The target is a rhodanese domain-containing protein from Prolixibacteraceae, possibly a single domain of the full protein.

Target sequence: MVAAVKQEIDELDAEGFHEQYVEGLKSRKPGYILIDVRTEDEYRDGHIPGAYLVQRGVLESHIEKETVWEGFHNALPKKTDTIILYCRSGSRSALAAKSLNMLGYEHVYSLNGGWKAWHEAYPKLERF

Starting binder sequence: QPLTAREEINREYAYSLLNFMIQLYEEGEMTKEQIKDFVKENFSGHHKEIQKEFLKRVEKLDQ

A model of the two together, with the target as the first chain:
């Protein structure tokens, strides 16, 4: 099921994501919304800086909730916004990306290999 | 009054992001002005006290 879903959604590798991510920080305002769909405990143990936590189980109901986005990003995500999702290894976020595509979000990407791949590629950059 | 779980997560988000930008600054990947601009644009609303704190931290880098 996950392998079939990955064929139907867009993915980024860790290096391609990192380049877009760093460029976003330099541009005063990122051109993407980064969402960690893991658990609260996983997020506290270590996360990609700039990721907003919206757990997989509530993503579809919470993505349009203003209080989720208040204070740290723009207003509610628009259907045309670039959204990058990640989880631990890419399975949960691939399924989440398909769900958001079905809801009409046009530019959704799943980080291939998730937190594990990013952490392995950029271990110095994850200190928090 | 104690922070809610969401408020704690929002603080985690803010501090981890600043620490990462400071690391990029130390590596020559970002300038102080880029970090200040980001903080002014992106840390607002409920987090104006964090914005003020972060701007002070960035100003003092290398001093």
């Amino acid at each position: 099921m996950v392998a079939a879903v990955k064929q139907e959604i867009d993915e980024l590798d860790a290096e391609g994501f990192h380049e877009q991510y760093v460029e976003g920080l330099k541009s005063r305002k990122p051109g993407y919304i980064l969402i960690d769909v893991r658990t609260e405990d996983e997020y506290r143990d270590g996360h990609i800086p700039g990721a907003y936590l919206v757990q997989r189980g509530v993503l579809e109901s919470h993505i349009e909730k203003e209080t989720v986005w208040e204070g740290f990003h723009n207003a509610l995500p628009k259907k045309t916004d670039t959204i990058i999702l990640y989880c631990r290894s890419g399975s949960r976020s691939a399924l989440a990306a398909k769900s958001l595509n079905m809801l009409g979000y046009e530019h959704v990407y799943s980080l291939n290999g998730g937190w594990k791949a990013w952490h392995e590629a950029y271990p110095k950059l994850e200190r928090f | 009054q104690p922070l809610t779980a969401r408020e704690e997560i929002n603080r985690e988000y803010a501090y981890s992001l600043l620490n990462f930008m400071i690391q990029l600054y130390e590596e020559g990947e970002m300038t102080k002005e880029q970090i200040k601009d980001f903080v002014k644009e992106n840390f607002s609303g409920h987090h104006k006290e964090i914005q003020k704190e972060f701007l002070k931290r960035v100003e003092k880098l290398d001093q």

Every structure and binding outcome described here comes from computation rather than experiment.

## Design 1: E8I + L24A

Both edits lie in the binder's first helix, where Glu8 forms a salt bridge with target Arg44 and Leu24 rests against target Val22. Bearing these substitutions, the binder is predicted to bind less strongly than the starting design, which is retained. Ile8 only grazes Arg44, and Ala24 makes no lasting contact. Losing either the charge pair or the hydrophobic contact could account for the decline.

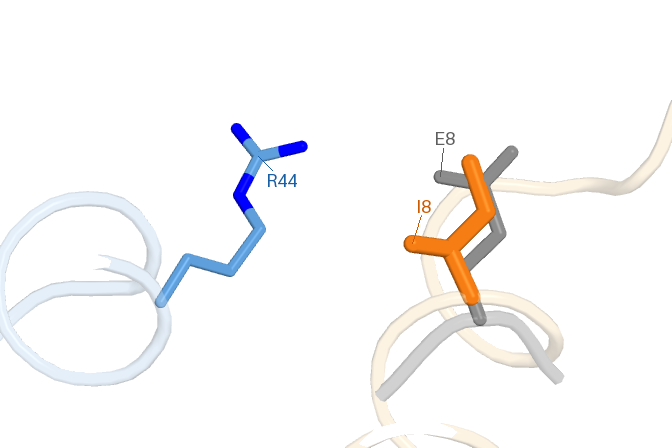
E8I beside target Arg44, with the old side chain gray, the new one orange and target residues blue, as in all the close-ups. The close-ups each come from a single predicted structure, whose polar contacts are dashed; some don't hold up in repeat predictions, and the text doesn't count them.

## Design 2: S16R + L17K

Midway along the first helix, Ser16 hydrogen-bonds to target His47 and touches Phe128, while Leu17 lies against target Gly50. When these edits are modeled, the complex is greatly destabilized, and both are discarded. The binder can no longer be placed reliably, so its new contacts are unknown. Long, positively charged side chains may be hard to accommodate so close to the target's backbone.

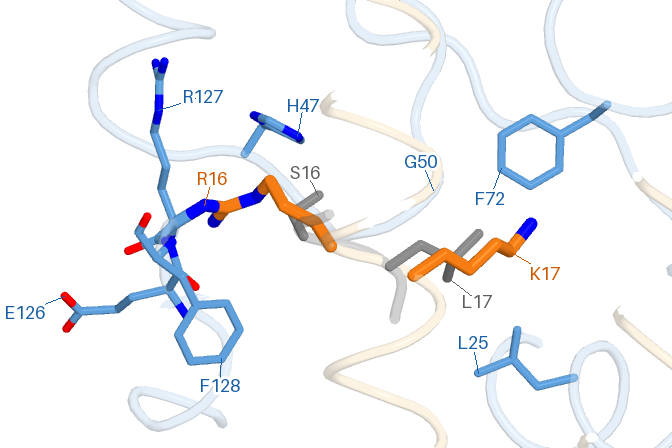
S16R + L17K near target His47, Gly50 and Phe128.

## Design 3: Y13N + E29I

Tyr13, in the first helix, covers target Gly50, Ala51, Tyr52, Phe72 and His73, and hydrogen-bonds to the last. Glu29, in the following loop, makes a salt bridge and a backbone hydrogen bond with target Lys26. As a result of these edits, much predicted affinity is gained, and this becomes the best design so far.

Asn13 hydrogen-bonds to target Tyr43 and His47 and to the backbone of Gly50 and Ala51, whereas Ile29 merely brushes Val22 and Lys26. Binder Leu17 now reaches target Leu25 and Phe72, and binder Asn10 exchanges its bond to Tyr52 for one to the Glu70 backbone. A compact amide, able to donate and accept hydrogen bonds, probably fits this polar site better than a ring, although Ile29 may also contribute.

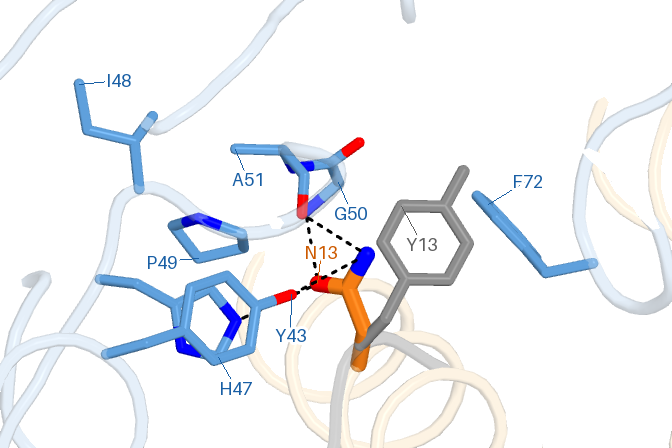
Y13N among target Tyr43, His47, Gly50 and Ala51.

## Design 4: M21R + E27K

In the first helix, Met21 and Glu27 make only glancing contact with target Leu25 and Lys124, respectively. With these substitutions, the binder is predicted to bind far less strongly than Design 3, which stands. Arg21 lies against Leu25 and hydrogen-bonds to its backbone, but binder Leu17 and Phe38 both lose that residue. The arginine may disrupt the hydrophobic cluster, and Lys27 brings a like charge near Lys124.

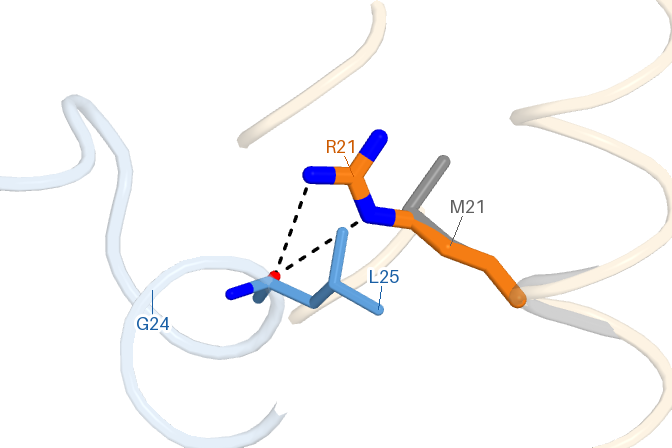
M21R beside target Gly24 and Leu25.

## Design 5: E12Y + N42D

Glu12 in the first helix forms a salt bridge with target Arg44, and Asn42 in the second hydrogen-bonds to the backbone of target Arg28. The modeled complex is essentially unaffected, so neither edit is kept. Tyr12 spreads over target Tyr43, Arg44, His47 and Phe128 and bonds to the Arg44 backbone, while Asp42 pairs with the charge of Arg28. The new interactions appear to be worth about as much as the old.

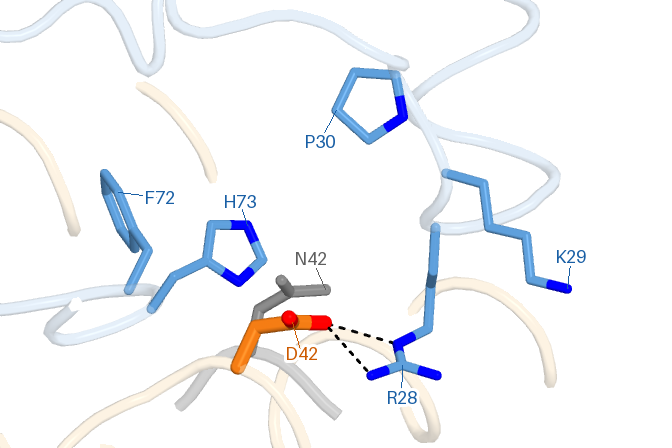
N42D near target Arg28, Lys29 and Phe72.

## Design 6: E12Y + M30W

The Glu12 salt bridge to target Arg44 is again replaced, this time alongside Met30, a loop residue lying on target Leu25 and Lys26. Considerable predicted affinity is lost, and Design 3 is retained. Tyr12 makes the same contacts as in Design 5, which points to Trp30 as the likelier cause. The tryptophan still meets Leu25 and Lys26, but its rigid bulk may displace the second helix, since binder Gln34 loses target Lys26 and binder Phe38 loses target Pro30.

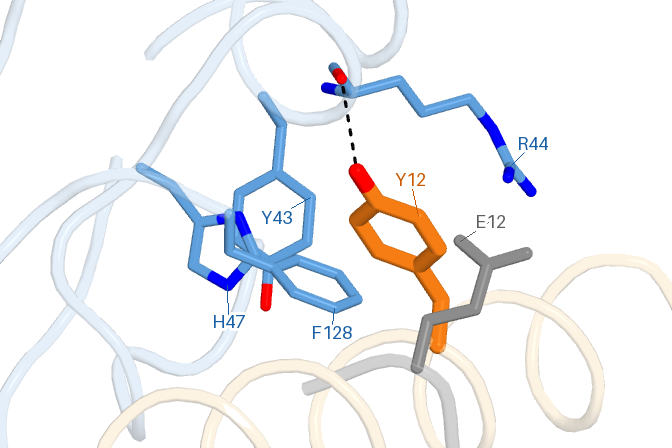
E12Y with target Tyr43, Arg44, His47 and Phe128.

## Design 7: E12W + E27D

These first-helix edits replace Glu12, the partner of target Arg44, and Glu27, which skims target Lys124. Bearing both, the binder is expected to bind with about unchanged strength, and they are set aside. Trp12 trades its salt bridge for contact with target Phe128, while Asp27 gains one with Lys124. The gains and losses may simply offset each other.

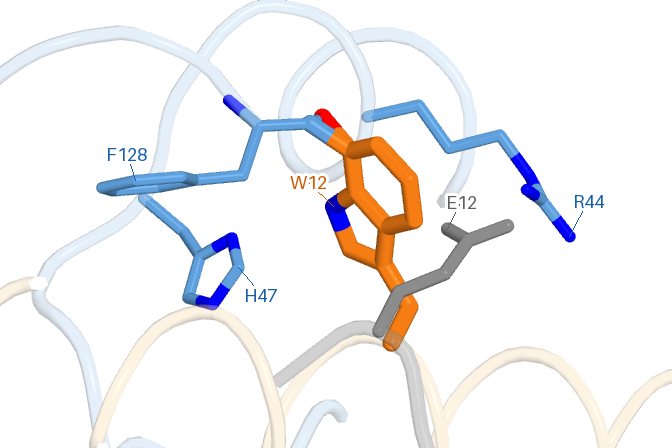
E12W near target Arg44, His47 and Phe128.

## Design 8: F20V + M30E

Phe20 projects from the first helix onto target Tyr21, Leu25, Pro49, Leu125 and Phe128, and loop residue Met30 touches target Leu25 and Lys26. When the pair is modeled, the complex is strongly destabilized, leaving Design 3 in place. Val20 no longer reaches Tyr21 or Phe128, Glu30 loses Leu25, and binder Asp37 parts from target Arg28. Both edits reduce nonpolar coverage, though a second large loss involving Met30 suggests that this position is sensitive.

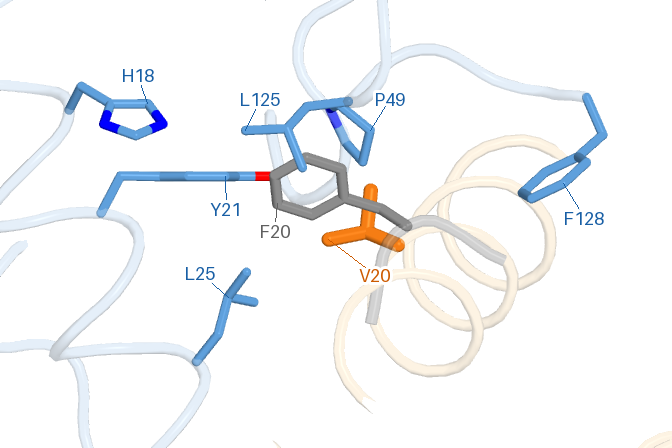
F20V among target Tyr21, Leu25, Pro49 and Leu125.

## Design 9: I9W + N13F

In the first helix, Ile9 sits against target Glu40, Tyr43 and Leu53, and Asn13 bonds to Tyr43, His47 and the Gly50 and Ala51 backbone. As a result of these edits, predicted affinity falls, and neither is adopted. Trp9 moves to target Tyr52, and Phe13 lies on Gly50, Tyr52 and Phe72 without any of the asparagine's hydrogen bonds. This agrees with Design 3 in suggesting that a ring suits position 13 less well, although Trp9 may share responsibility.

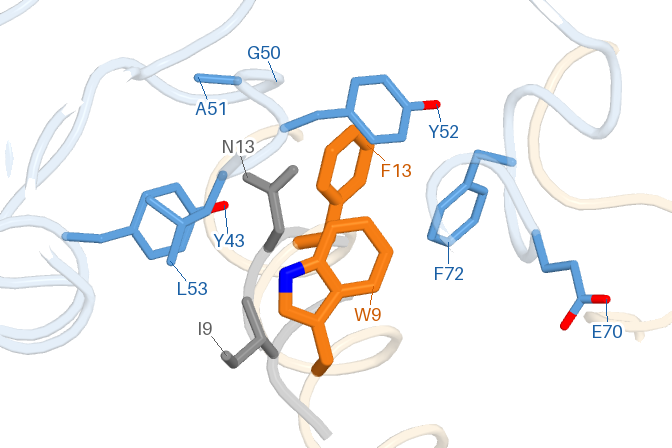
I9W + N13F near target Tyr43, Gly50, Tyr52 and Phe72.

## Design 10: F20Y + H47M

Phe20 occupies the target patch around Tyr21, Leu25 and Pro49, while binder His47, in the loop after the second helix, touches target Gly71 and bonds to its backbone. The substituted binder is predicted to bind about as strongly as Design 3, which is kept. Tyr20 adds a hydrogen bond to target His18 but gives up Leu125 and Phe128, and Met47 touches Gly71 without bonding. Preserving the ring's central contacts may explain the tolerance.

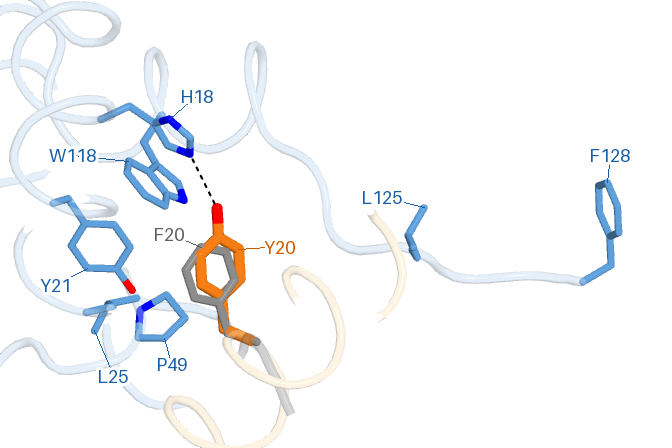
F20Y with target His18, Tyr21, Leu25 and Pro49.

## Design 11: N10Q + F20E

In the first helix, Asn10 hydrogen-bonds to the backbone of target Glu70, and Phe20 covers the patch around target Tyr21. The modeled complex is about as stable as before, and the edits are not carried forward. Gln10 preserves the hydrogen bond, and Glu20 retains only Tyr21 and Pro49. New contacts from binder Ser16 to Pro49 and Met21 to Leu25 may compensate. A ring at position 20 therefore seems dispensable here, which casts further suspicion on M30E in Design 8.

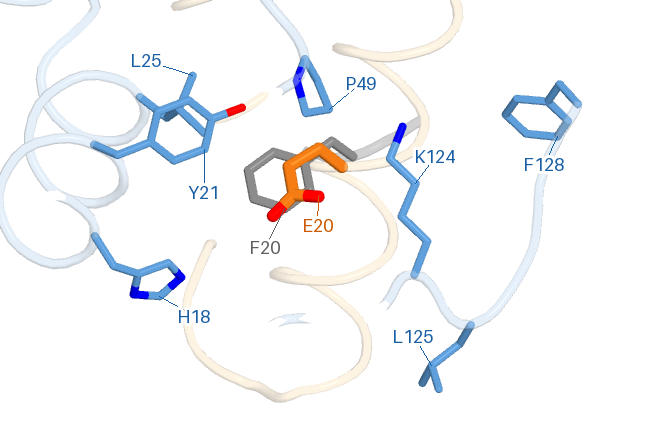
F20E near target Tyr21, Leu25 and Pro49.

## Design 12: R6Q + D37E

Arg6, early in the first helix, bonds to the backbone of target Leu53 and touches Val68. Asp37, in the second, forms a salt bridge with target Arg28. With these edits, predicted affinity is neither gained nor lost, and Design 3 stays. Gln6 keeps only Val68, and Glu37 scarcely reaches Arg28. Binder Glu41 takes over the salt bridge, which probably cushions the change.

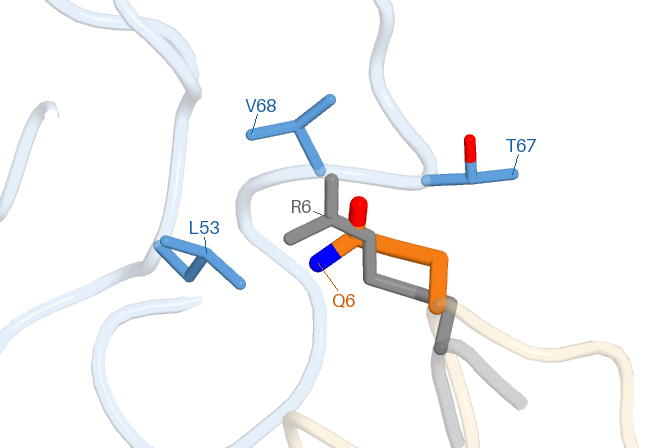
R6Q beside target Leu53, Thr67 and Val68.

## Design 13: N19D + F20Y

These neighbors in the first helix both touch target Phe128, and Phe20 also covers the Tyr21 patch. Bearing the substitutions, the binder shows about the same predicted strength, so neither is kept. Asp19 has no persistent partner, while Tyr20 bonds to target His18 and meets Tyr21, Leu25, Pro49 and Trp118. Tyrosine again looks like an even exchange, and the Asn19 contact appears minor.

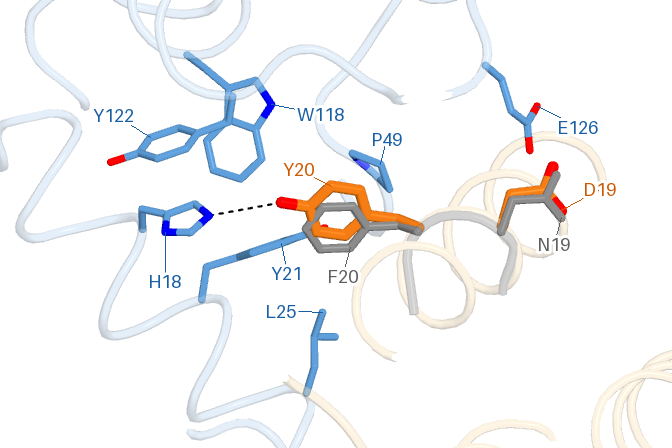
N19D + F20Y near target His18, Tyr21, Pro49 and Trp118.

## Design 14: S16E + S44T

Ser16 in the first helix hydrogen-bonds to target His47, whereas Ser44, in the loop after the second helix, has no stable contact. When these edits are modeled, the complex is stabilized relative to Design 3, making this the best design so far. Glu16 forms a salt bridge with target Lys124, Thr44 hydrogen-bonds to target Asn74, and binder Phe20 gains contact with Lys124. Either edit could supply the gain. A preference for negative charge at position 16 would also fit the loss seen with arginine in Design 2.

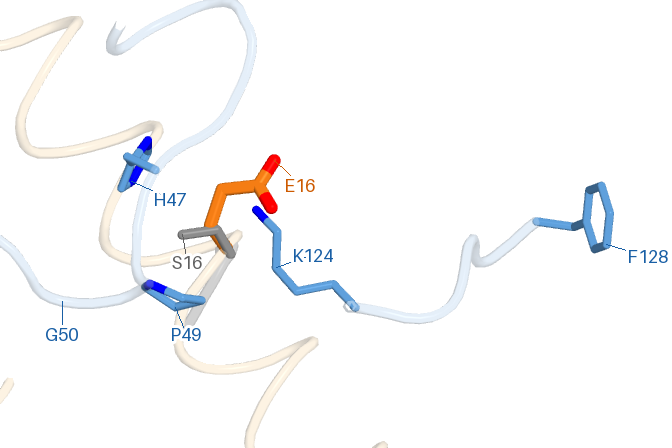
S16E near target His47, Pro49 and Lys124.

## Design 15: Y25K + E26D

Late in the first helix, Tyr25 has no regular contact with the target, and Glu26 pairs with target Arg127. These edits leave predicted affinity essentially where it was, and Design 14 is retained. Lys25 likewise stays clear of the target, and Asp26 preserves the salt bridge, suggesting that charge matters more than length at position 26.

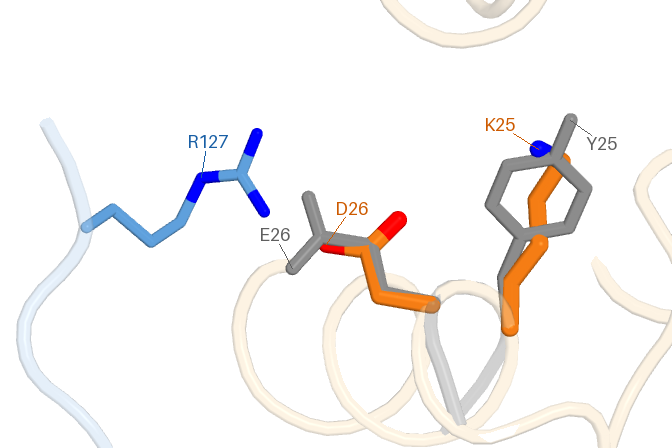
Y25K + E26D with target Arg127.

## Design 16: R6Q + E49D

Arg6 bonds to the backbone of target Leu53, while Glu49, in the third helix, lies outside the interface. The edited binder is predicted to bind with about unchanged strength, and neither edit is adopted. Gln6 again gives up the hydrogen bond and rests on target Val68, and Asp49 remains unengaged. Together with Design 12, this suggests that Arg6 is replaceable.

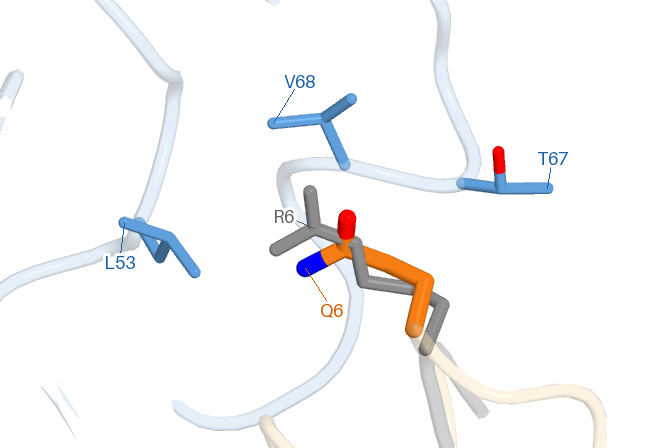
R6Q with target Leu53, Thr67 and Val68.

## Design 17: F20R + Q34A

Phe20 now contacts target Tyr21, Leu25, Pro49, Trp118 and Lys124, and Gln34 in the second helix leans on target Lys26. When these edits are modeled, the complex is destabilized, so Design 14 stands. Arg20 keeps only Tyr21 and Pro49, and Ala34 loses Lys26. Because glutamate was tolerated with the same reduced contacts, positive charge near Lys124 or the shortening of residue 34 is a likelier explanation than loss of the ring alone.

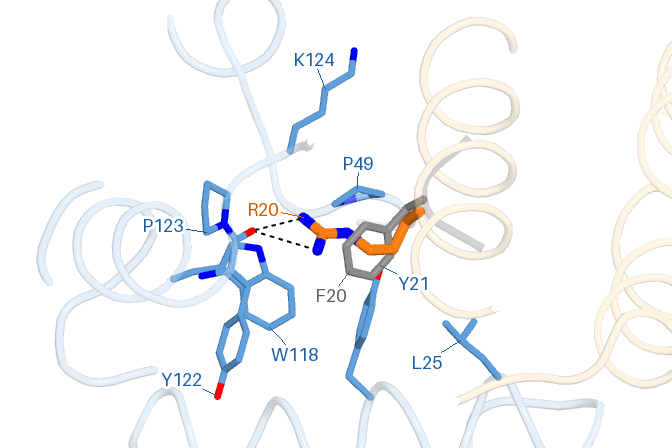
F20R near target Tyr21, Pro49, Trp118 and Lys124.

## Design 18: F20Y + F38M

Phe20 spans the target patch from Leu25 to Lys124, and Phe38 in the second helix lies on target Leu25 and Pro30. As a result of these edits, predicted affinity is lost, and both are dropped. Tyr20 bonds to target His18 but leaves Trp118 and Lys124, while Met38 retains only Pro30. Tyrosine was tolerated twice, so the loss of Phe38's contact with Leu25 is the likelier cause, though those comparisons preceded Design 14.

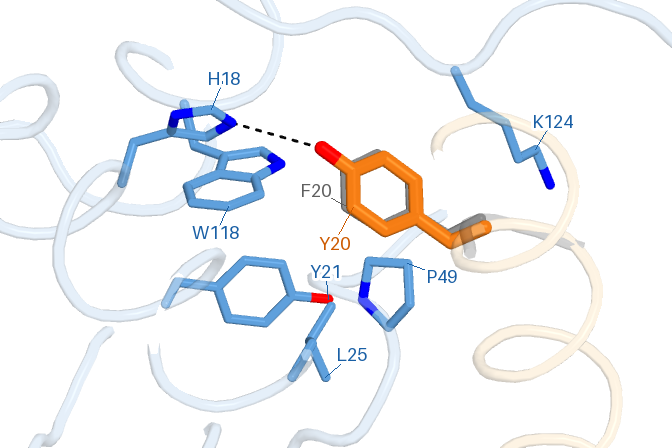
F20Y among target His18, Tyr21, Leu25 and Lys124.

## Design 19: N13S + I22D

In the first helix, Asn13 bonds to target Tyr43, His47, Gly50 and Ala51, and Ile22 lightly touches target Arg127. Bearing these substitutions, the binder is predicted to bind far less strongly than Design 14. Ser13 keeps the bonds to Tyr43 and Ala51 but loses His47 and Gly50, and Asp22 finds no partner. Serine is probably too short to complete the network, although aspartate may also weaken the helix.

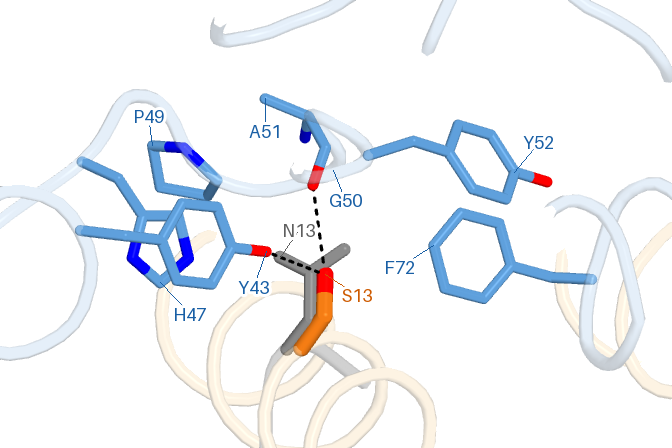
N13S with target Tyr43, His47, Gly50 and Ala51.

## The final design

The best design overall is Design 14, carrying Y13N + S16E + E29I + S44T. It is predicted to bind far more strongly than the starting binder, with a confidently modeled interface.

Final binder sequence: QPLTAREEINRENAYELLNFMIQLYEEGIMTKEQIKDFVKENFTGHHKEIQKEFLKRVEKLDQ

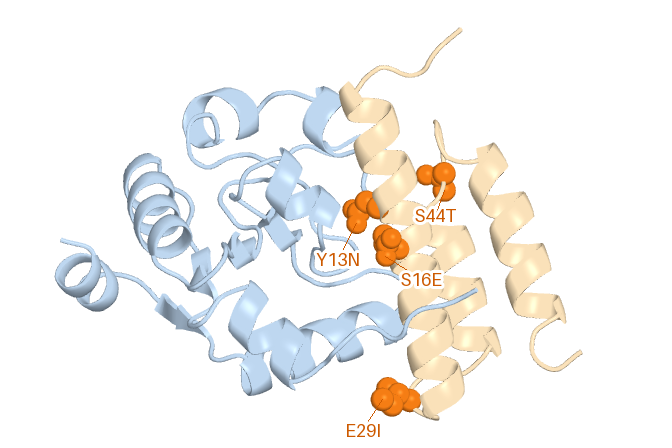
The final complex, with the target pale blue, the binder pale orange and the side chains that differ from the start shown as orange spheres.

## What the target wants from a binder

Because edits came in pairs, individual preferences remain inferences. The predictions most clearly favor asparagine at binder position 13, where its amide engages target Tyr43, His47 and the Gly50 and Ala51 backbone. Designs with an aromatic ring or serine there fare worse.

They also favor a nonpolar cluster around target Leu25, formed by binder Leu17, Phe20, Met30 and Phe38. Position 20 is fairly permissive, accepting tyrosine and even glutamate in some designs, whereas both replacements of Met30 accompany large predicted losses.

Around this core, the favored design pairs acidic residues with the target's basic ones: Glu12 with Arg44, Glu16 with Lys124 and Glu26 with Arg127. Binder Thr44 adds a hydrogen bond to target Asn74, while positions 6, 12, 19, 25 and 49 appear to tolerate change. The predictions argue against added positive charge along the contact face of the first helix, bulk or charge at position 30, and edits that pull nonpolar side chains away from target Leu25.